# Replacements in a minibinder against a CGNR zinc finger protein

The target was a zinc finger CGNR domain-containing protein from Micrococcales, or possibly one domain of it.

Target sequence: MVFAPDTEMSIAAAVEIVNTARRRDGHDAMATTDDVTEFYTRWGYTARHDGDEAELAAMRDARDQIAHLWDVDRDTAAGVLNEMLARGGAVPYLTRHDDLDWHLHGTAPGAPLATVLLVETAMAMSDVVRSAEYDRLQRCEADDCDAVLVDLSRNRSRRFCDVNGCANRAHVAAYRARRAGSPVPRQGDVAP

Starting binder sequence: DREFVERELAKLEGILALLQKEHGDDENVRYMINYYMREFSFAEWRLRNSDDPEEKAEIKQEIVELVEKARAYLGRQREKKRRRDGQ

Predicted starting complex, target first:
């Protein structure tokens, strides 16, 4: 792993929520209160989950704030992350549960879901800024795709998002180009 | 990988449903249910975002172990309940 497991987990959730708006078919996977519940359940949040339109609106707003991190450089990101932490009331504290020994939470108990998401994302991305790894935040290299990724590969070889099948499409296109006598391999080494 | 993930998720969801139904009044149990689901989702995400066969094999093993940890936790909660109910 490039970062600590909890950092990479928060990065994964952040990428997933941004990409709910980045599907090739135009479907928005964060459009209803049921979509919020699906995300909440999938990522095992323990935050307050109201299940109403206000929570959906807050999650969609959080998605937009997180997406902005791909529009700024490392130096600008520091200020953005500081604002996310301050607005979320980030208050780290120790807790434990059954099989999980003492560990940190970033927000007070009872914090709204969107607040937890923003604070966890800001804490994780702060590690990225501090380690000079911000260039791992990338956009999908596929034509006509605006999905995002964070390249967590050891050899920095990730080029495509995980939501639109773009790596496979590029592999198929390169294979067909070679068979047609016009090979244009997209090197990022379409790994078999 | 899709078929593997679907099988393991079905096992995990079955275990977590039992934890919720039988022990969901305990806040620590509810937290652990969410913890196991979060860990699974993260491992699945890592599997989708890896192109290294060796790393993929390691992640798949982590998923198997996570499901077994959840199963063991259910067993411990059931035993704890039997002791309380049998007093």
């Amino acid at each position: 792993m490039v970062f600590a497991p909890d950092t990479e987990m928060s990065i994964a959730a952040a990428v997933e929520i941004v990409n709910t708006a980045r599907r090739r078919d135009g479907h928005d996977a964060m459009a209803t209160t049921d979509d919020v519940t699906e995300f909440y359940t999938r990522w095992g949040y323990t935050a307050r989950h109201d299940g109403d339109e206000a929570e959906l609106a807050a999650m969609r707003d959080a998605r937009d704030q997180i997406a902005h991190l791909w529009d700024v450089d490392r130096d600008t990101a520091a200020g953005v992350l500081n604002e996310m932490l301050a607005r979320g009331g980030a208050v780290p504290y120790l807790t434990r549960h059954d099989d999980l020994d003492w560990h940190l939470h970033g927000t007070a108990p009872g914090a709204p879901l969107a607040t937890v998401l923003l604070v966890e994302t800001a804490m994780a991305m702060s590690d990225v800024v501090r380690s000079a790894e911000y260039d791992r935040l990338q956009r999908c290299e596929a034509d006509d795709c605006d999905a995002v990724l964070v390249d967590l590969s050891r050899n920095r070889s990730r080029r495509f998002c995980d939501v639109n099948g773009c790596a496979n499409r590029a592999h198929v296109a390169a294979y067909r180009a070679r068979r047609a006598g016009s090979p244009v391999p997209r090197q990022g080494d379409v790994a078999p | 990988d899709r078929e593997f993930v679907e099988r393991e998720l079905a096992k995990l969801e079955g275990i977590l449903a039992l934890l919720q139904k039988e022990h969901g009044d305990d806040e620590n149990v509810r937290y652990m249910i969410n913890y196991y689901m979060r860990e699974f989702s993260f491992a699945e995400w890592r599997l989708r975002n890896s192109d290294d066969p060796e790393e993929k094999a390691e992640i798949k093993q982590e998923i198997v172990e996570l499901v077994e940890k959840a199963r063991a936790y259910l067993g411990r909660q059931r035993e704890k309940k039997r002791r309380r109910d049998g007093q």

The structures and binding effects described here, however plausible, were computed and not measured.

## Trial 1: Gln34, Gln37 and Ile42

The binder received glutamine in place of Asn34, glutamine in place of Met37 and isoleucine in place of Phe42. This variant probably bound far less strongly than its parent, the starting design.

All three positions lay on binder helix 2. Asn34 had touched target Gly44 and Thr46 and hydrogen-bonded to the backbone of target Tyr45. Met37 had rested on target Arg42, and Phe42 on target Met1, Glu8, Met9 and Ala12. The variant could not be placed reliably on the target. Lost nonpolar packing was a possible cause, though no replacement could be singled out. The parent was kept.

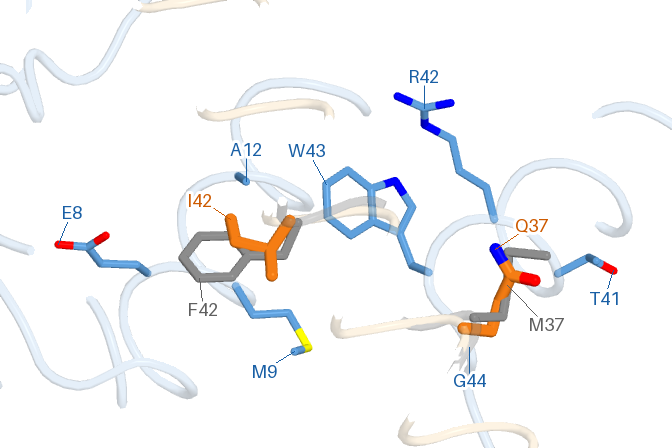
Isoleucine in place of Phe42 and glutamine in place of Met37 near target Met9, Ala12 and Arg42, with old side chains gray, new ones orange and target residues blue. These views use one predicted model apiece and draw its polar contacts as dashes; the text counts only contacts that most of the models share.

## Trial 2: Tyr28, Asn31 and Thr34

Tyrosine went in place of Asn28, asparagine in place of Tyr31 and threonine in place of Asn34. Set against the parent, the variant was predicted to bind more weakly.

Binder Tyr28 still touched target Asp98 but lacked the hydrogen bond to target His97. The ring of Tyr31 had reached target Thr46, His97, Leu100, His103 and His105, whereas the shorter asparagine only grazed Thr46. Thr34 touched just target Gly44, and binder Met32 traded its earlier partners for target Asp99. Thinner packing along these target loops likely contributed, and the replacements were dropped.

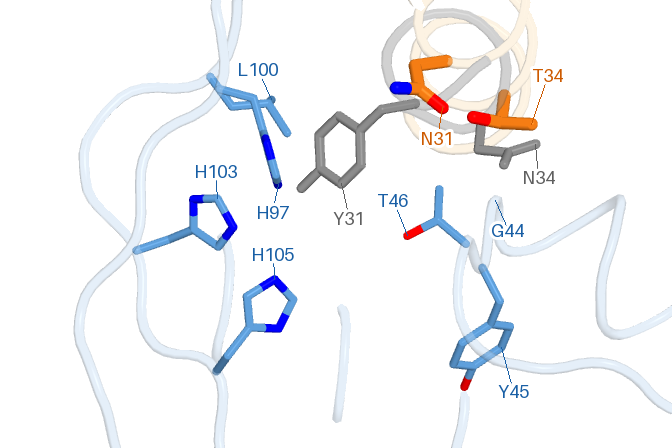
Asparagine in place of Tyr31 and threonine in place of Asn34, with target Gly44, Thr46, His97 and His103.

## Trial 3: Leu28, Asp41 and Lys49

With leucine in place of Asn28, aspartate in place of Ser41 and lysine in place of Asn49, the modelled interaction with the target was greatly weakened.

The original binder residues had all formed hydrogen bonds with the target: Asn28 to His97, Ser41 to the Arg42 backbone and Asn49 to Asp162. No dependable arrangement emerged for the variant. Leucine's side chain cannot hydrogen-bond, and a carboxylate may have been costly to bury beside target Trp43, but these effects could not be separated. The parent stayed.

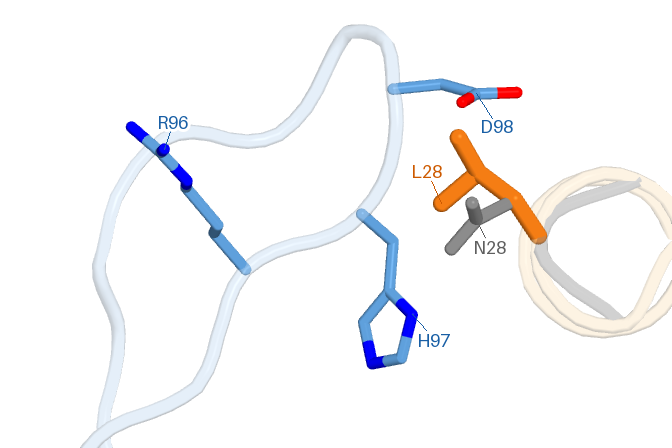
Leucine in place of Asn28, with the variant overlaid on the parent's pose near target Arg96, His97 and Asp98.

## Trial 4: His34, Asn35 and Thr70

The binder took histidine in place of Asn34, asparagine in place of Tyr35 and threonine in place of Ala70. This variant was expected to bind more strongly.

His34 kept the old contacts, including the backbone hydrogen bond to target Tyr45, and now also packed against that residue. Asn35 touched target Leu100 as tyrosine had, while position 70 on helix 3 made no lasting target contact in either form. The histidine ring's broader surface may have helped, although it was not tested alone. The variant became the parent.

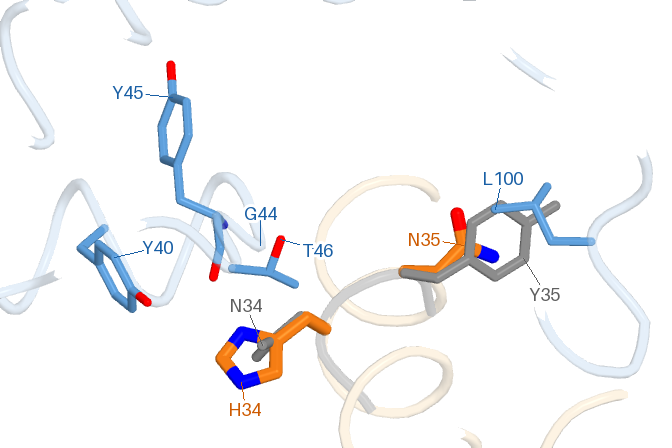
Histidine in place of Asn34 and asparagine in place of Tyr35, with target Gly44, Tyr45, Thr46 and Leu100.

## Trial 5: Arg32

Arginine went in place of Met32. Compared with the new parent, the variant had weaker predicted binding.

Methionine had lain against target His97, Asp98 and Leu100. Arginine found no stable partner, despite the aspartates in that loop. Binder Tyr31 also lost target His103, and binder His34 stopped packing against target Tyr45. The site seemed to suit a flexible nonpolar chain better than a strongly hydrated charge, and Met32 was retained.

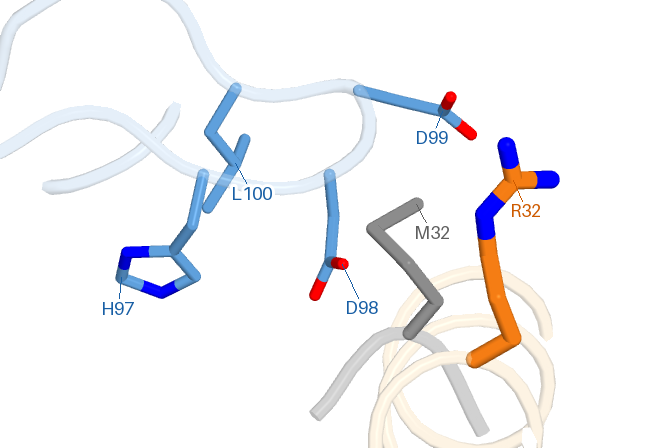
Arginine in place of Met32, with target His97, Asp98, Asp99 and Leu100.

## Trial 6: Thr41

In the variant with threonine in place of Ser41, the computed interaction with the target was strengthened.

Like serine, threonine hydrogen-bonded to the backbone of target Arg42 and sat against target Arg42 and Trp43, so the contacts alone did not explain the gain. Its extra methyl group may have filled the space more snugly while preserving the hydroxyl's role. Thr41 was carried forward.

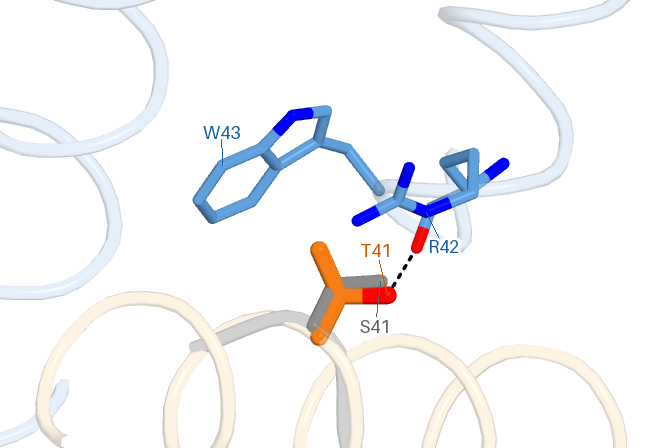
Threonine in place of Ser41, with target Arg42 and Trp43.

## Trial 7: Gln41

The variant with glutamine in place of Thr41 was predicted to bind less strongly.

Glutamine still touched target Arg42 and Trp43, but exchanged the backbone hydrogen bond for one to target Glu16, which binder Trp45 no longer touched. The longer amide apparently reached past a backbone site that suited the short hydroxyl side chains of serine and threonine. Thr41 remained.

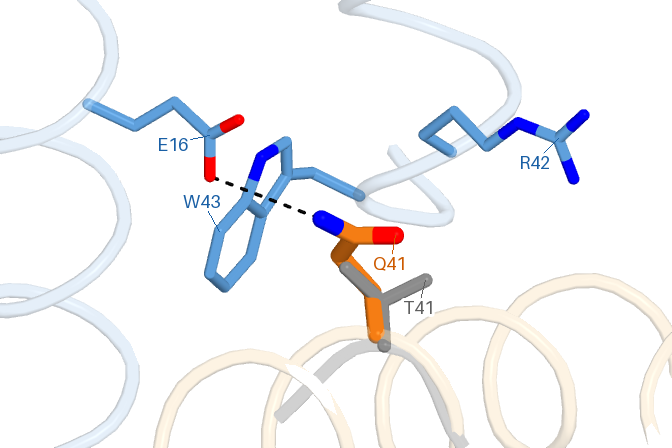
Glutamine in place of Thr41, with target Glu16, Arg42 and Trp43.

## Trial 8: Trp42, Met48 and Phe73

This trial combined tryptophan in place of Phe42, methionine in place of Arg48 and phenylalanine in place of Tyr73. Against the parent, its modelled binding was far weaker.

The bulkier Trp42 reached target Met1 and Pro5 but left target Ala12. Arg48 had formed salt bridges with target Glu16 and Asp162, whereas neutral methionine only brushed Asp162. Phe73, lacking a hydroxyl, lost the hydrogen bond to target Asp98, although binder Asn28 gained one. Binder Asn49 also lost its bond to target Asp162. Poorer pairing with the acidic surface plausibly contributed, and none of the replacements was kept.

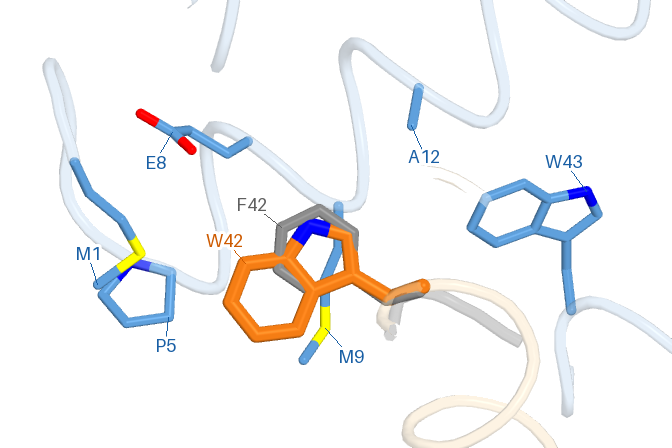
Tryptophan in place of Phe42, with target Met1, Pro5, Glu8, Met9 and Ala12.

## Trial 9: Asp28

With aspartate in place of Asn28, the predicted interaction with the target was roughly preserved.

The similarly shaped aspartate kept the hydrogen bond to target His97 and added packing against it, but brought a negative charge close to target Asp98. These effects may have cancelled. The parent kept Asn28.

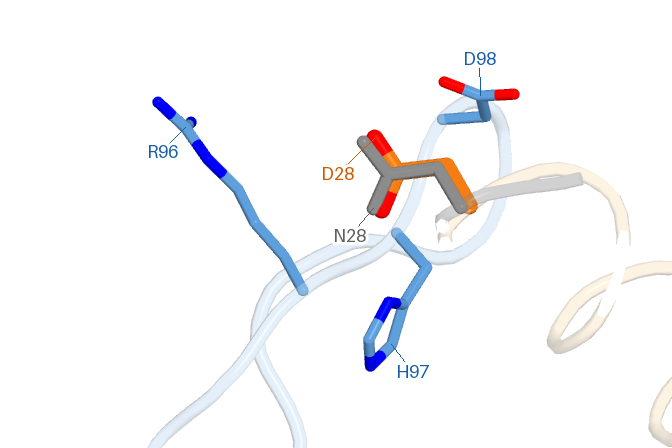
Aspartate in place of Asn28, with target Arg96, His97 and Asp98.

## Trial 10: Arg29, Asp41 and Trp42

The binder received arginine in place of Val29, aspartate in place of Thr41 and tryptophan in place of Phe42. This variant was expected to bind far less strongly.

Val29 had only skimmed target Asp98, while Thr41 had engaged target Arg42 and Trp43, and Phe42 had covered target Glu8, Met9 and Ala12. The variant's placement was too uncertain to assign contacts. Asp41 and Trp42 had each appeared in an earlier poor combination, casting suspicion on charge at 41 and bulk at 42 without isolating either. The parent was unchanged.

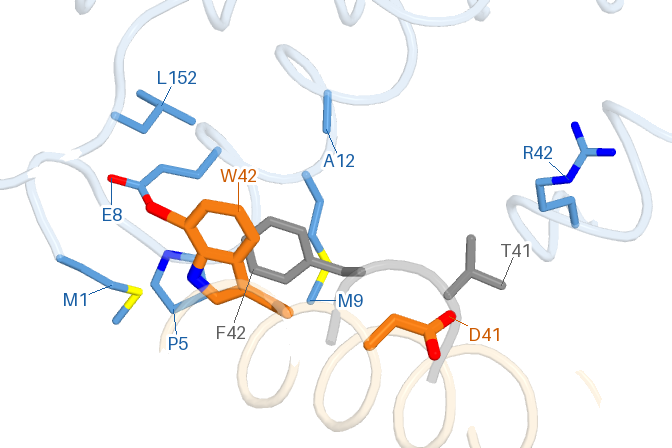
Tryptophan in place of Phe42 and aspartate in place of Thr41, with target Glu8, Met9, Ala12 and Arg42.

## Trial 11: Ile77

Isoleucine went in place of Gln77 on binder helix 3. Variant and parent were predicted to bind about equally.

Either side chain made only glancing contact with target Asp98, so polarity seemed to matter little at this edge of the interface. Gln77 was retained.

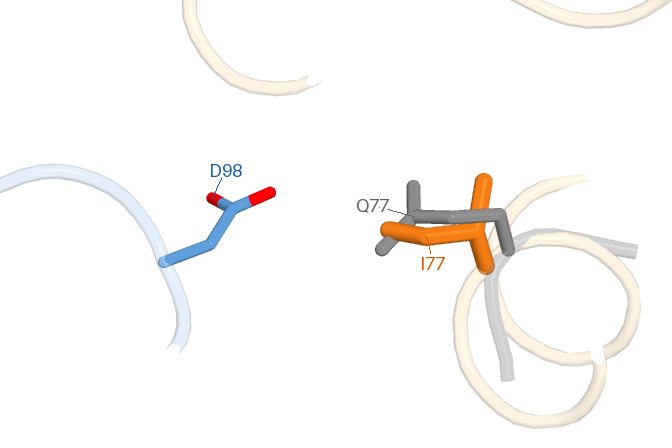
Isoleucine in place of Gln77, with target Asp98.

## Trial 12: Thr34, Gln38 and Asp49

With threonine in place of His34, glutamine in place of Arg38 and aspartate in place of Asn49, the computed interaction was greatly weakened.

Thr34 lost contact with target Tyr45. Gln38 preserved arginine's contacts with target Met9 and Trp43 but, being neutral, could not keep the salt bridge to target Glu120. Asp49 left the like-charged target Asp162 and formed a salt bridge with target Arg158, as did binder Glu55. These new pairings apparently failed to offset the losses, and the variant was set aside.

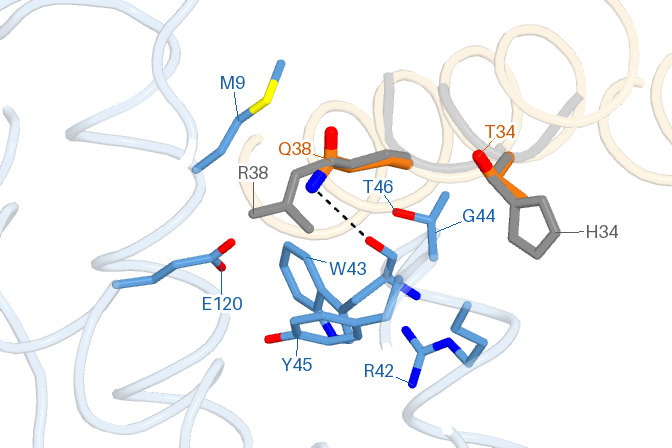
Glutamine in place of Arg38 and threonine in place of His34, with target Met9, Trp43, Tyr45 and Glu120.

## Trial 13: Asn12, Pro34 and Gln49

The binder took asparagine in place of Leu12, proline in place of His34 and glutamine in place of Asn49. This variant was predicted to bind more strongly.

Position 12, on helix 1, had no persistent target contact before or after. Pro34 lay against target Gly44 and Thr46 but gave up target Tyr45, suggesting that the backbone hydrogen bond there was dispensable. The longer Gln49 kept the hydrogen bonds to target Arg158 and Asp162 and added packing against Arg158.

Elsewhere, binder Asn28 and Tyr36 gained hydrogen bonds to target Asp98 and Asp99 respectively, and binder Met32 reached Asp99, while binder Tyr31 lost target Leu100 and His103. Proline usually strains a helix, and here it may have shifted helix 2 favorably against the loop, but no variant isolated its effect. All three replacements entered the parent.

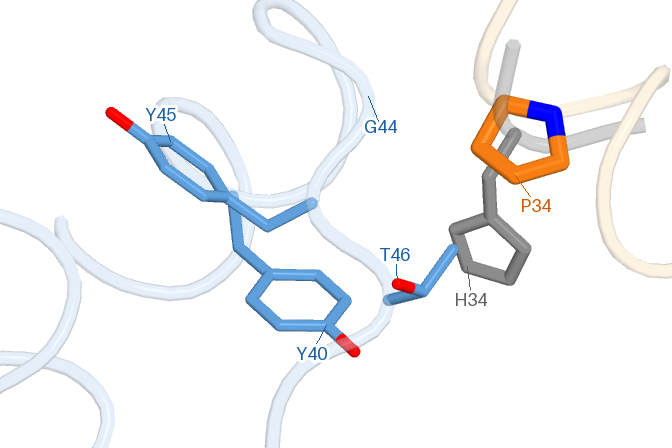
Proline in place of His34, with target Tyr40, Gly44, Tyr45 and Thr46.

## Trial 14: Phe45

Phenylalanine went in place of Trp45. Relative to the parent, modelled binding was about the same.

The smaller ring kept target Ala12 and Val15, lost target Trp43 and Leu152, and picked up target Asp162. Binder Gln49 lost its hydrogen bonds to the target. The contacts did not show why this cost so little, though aromatic cover of Ala12 and Val15 may have sufficed. Trp45 stayed.

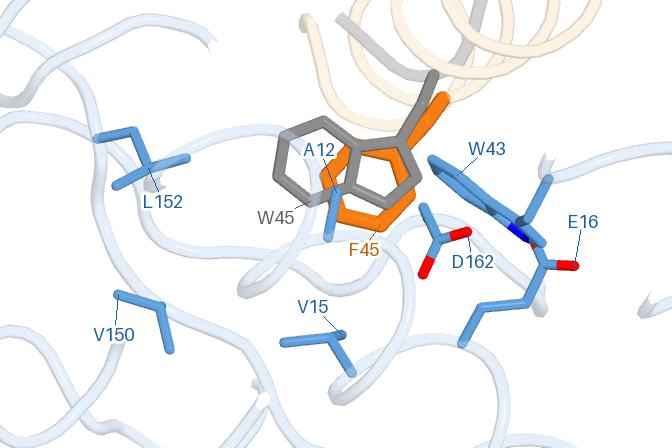
Phenylalanine in place of Trp45, with target Ala12, Val15, Trp43, Leu152 and Asp162.

## Trial 15: Asp36, Trp41 and Lys76

With aspartate in place of Tyr36, tryptophan in place of Thr41 and lysine in place of Arg76, the predicted interaction was greatly weakened.

Target Asp99 lost its hydrogen bond from Tyr36 and its salt bridge from Arg76. Neither the like-charged aspartate nor the still positive lysine held a steady contact. Trp41 touched target Arg42 but lost the backbone bond and the contact with target Trp43, consistent with a site too tight for it. Binder Asn28, Tyr31 and Met32 also shed contacts, although Phe42 gained target Met1. The parent was kept.

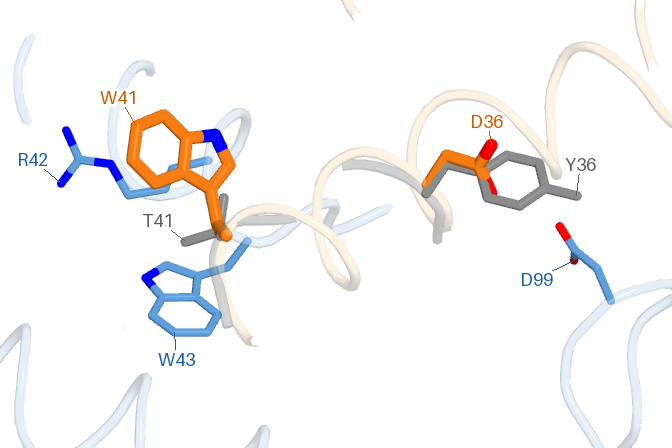
Tryptophan in place of Thr41 and aspartate in place of Tyr36, with target Arg42, Trp43 and Asp99.

## Trial 16: Tyr28, Ser38 and Lys42

The binder received tyrosine in place of Asn28, serine in place of Arg38 and lysine in place of Phe42. This variant was expected to bind far less strongly.

Asn28 had hydrogen-bonded to target His97 and Asp98, Arg38 had paired with target Glu120, and Phe42 had covered target Met9 and Ala12. No trustworthy complex was obtained for the variant. Serine could not supply that salt bridge, and lysine likely suited the nonpolar patch poorly, but their shares of the loss were unknown. The replacements were discarded.

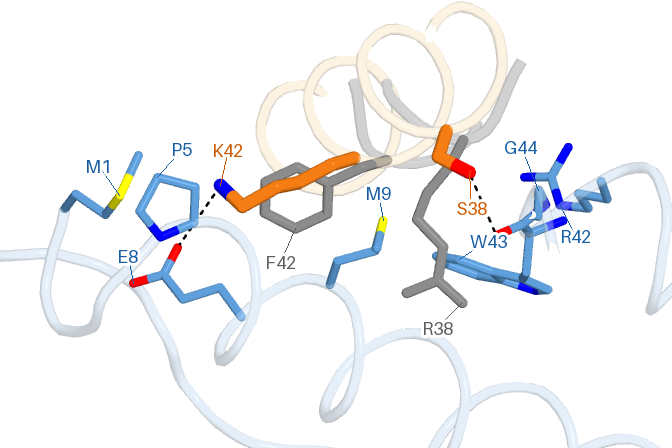
Serine in place of Arg38 and lysine in place of Phe42, with target Glu8, Met9 and Trp43.

## The final design and what the predictions favored

The best design came from trial 13 and was predicted to bind far better than the start. It carried Asn12, Pro34, Asn35, Thr41, Gln49 and Thr70.

Final binder sequence: DREFVERELAKNEGILALLQKEHGDDENVRYMIPNYMREFTFAEWRLRQSDDPEEKAEIKQEIVELVEKTRAYLGRQREKKRRRDGQ

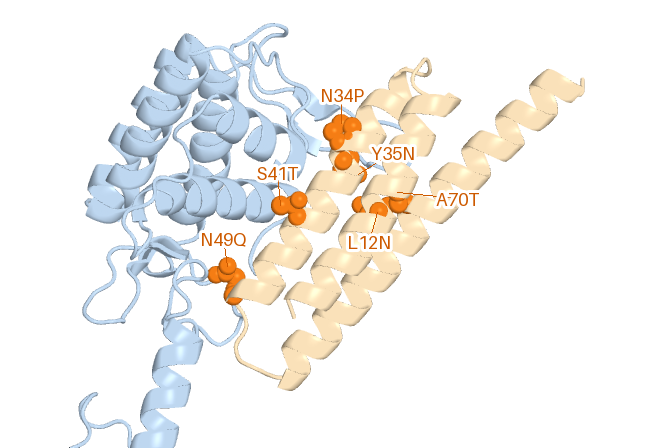
The whole final complex, with the target pale blue, the binder pale orange and side chains that differ from the start as orange spheres.

Binder helix 2 carried most of the interface. The predictions favored a small hydroxyl side chain at 41, against target Arg42 and Trp43, and threonine there was the only replacement to improve the design on its own. The best design kept Phe42 over target Met9 and Ala12, while either tryptophan or phenylalanine served at 45, over target Ala12 and Val15. It met the target's acidic residues with arginines, pairing binder Arg38 with Glu120, Arg48 with Glu16 and Asp162, and Arg76 with Asp99.

Along the target loop from His97 to Leu100, the predictions favored methionine at binder position 32 and accepted asparagine or aspartate at 28, with binder Tyr31 adding packing and Tyr36 and Tyr73 adding hydrogen bonds. Histidine or proline at 34 and glutamine at 49 were favored only as parts of combinations.

Arginine at 32 and glutamine at 41 were each disfavored alone. With less certainty about the individual causes, the predictions also argued against aspartate or tryptophan at 41, replacing Phe42, shortening Tyr31, and removing the arginines that faced the target's acidic residues.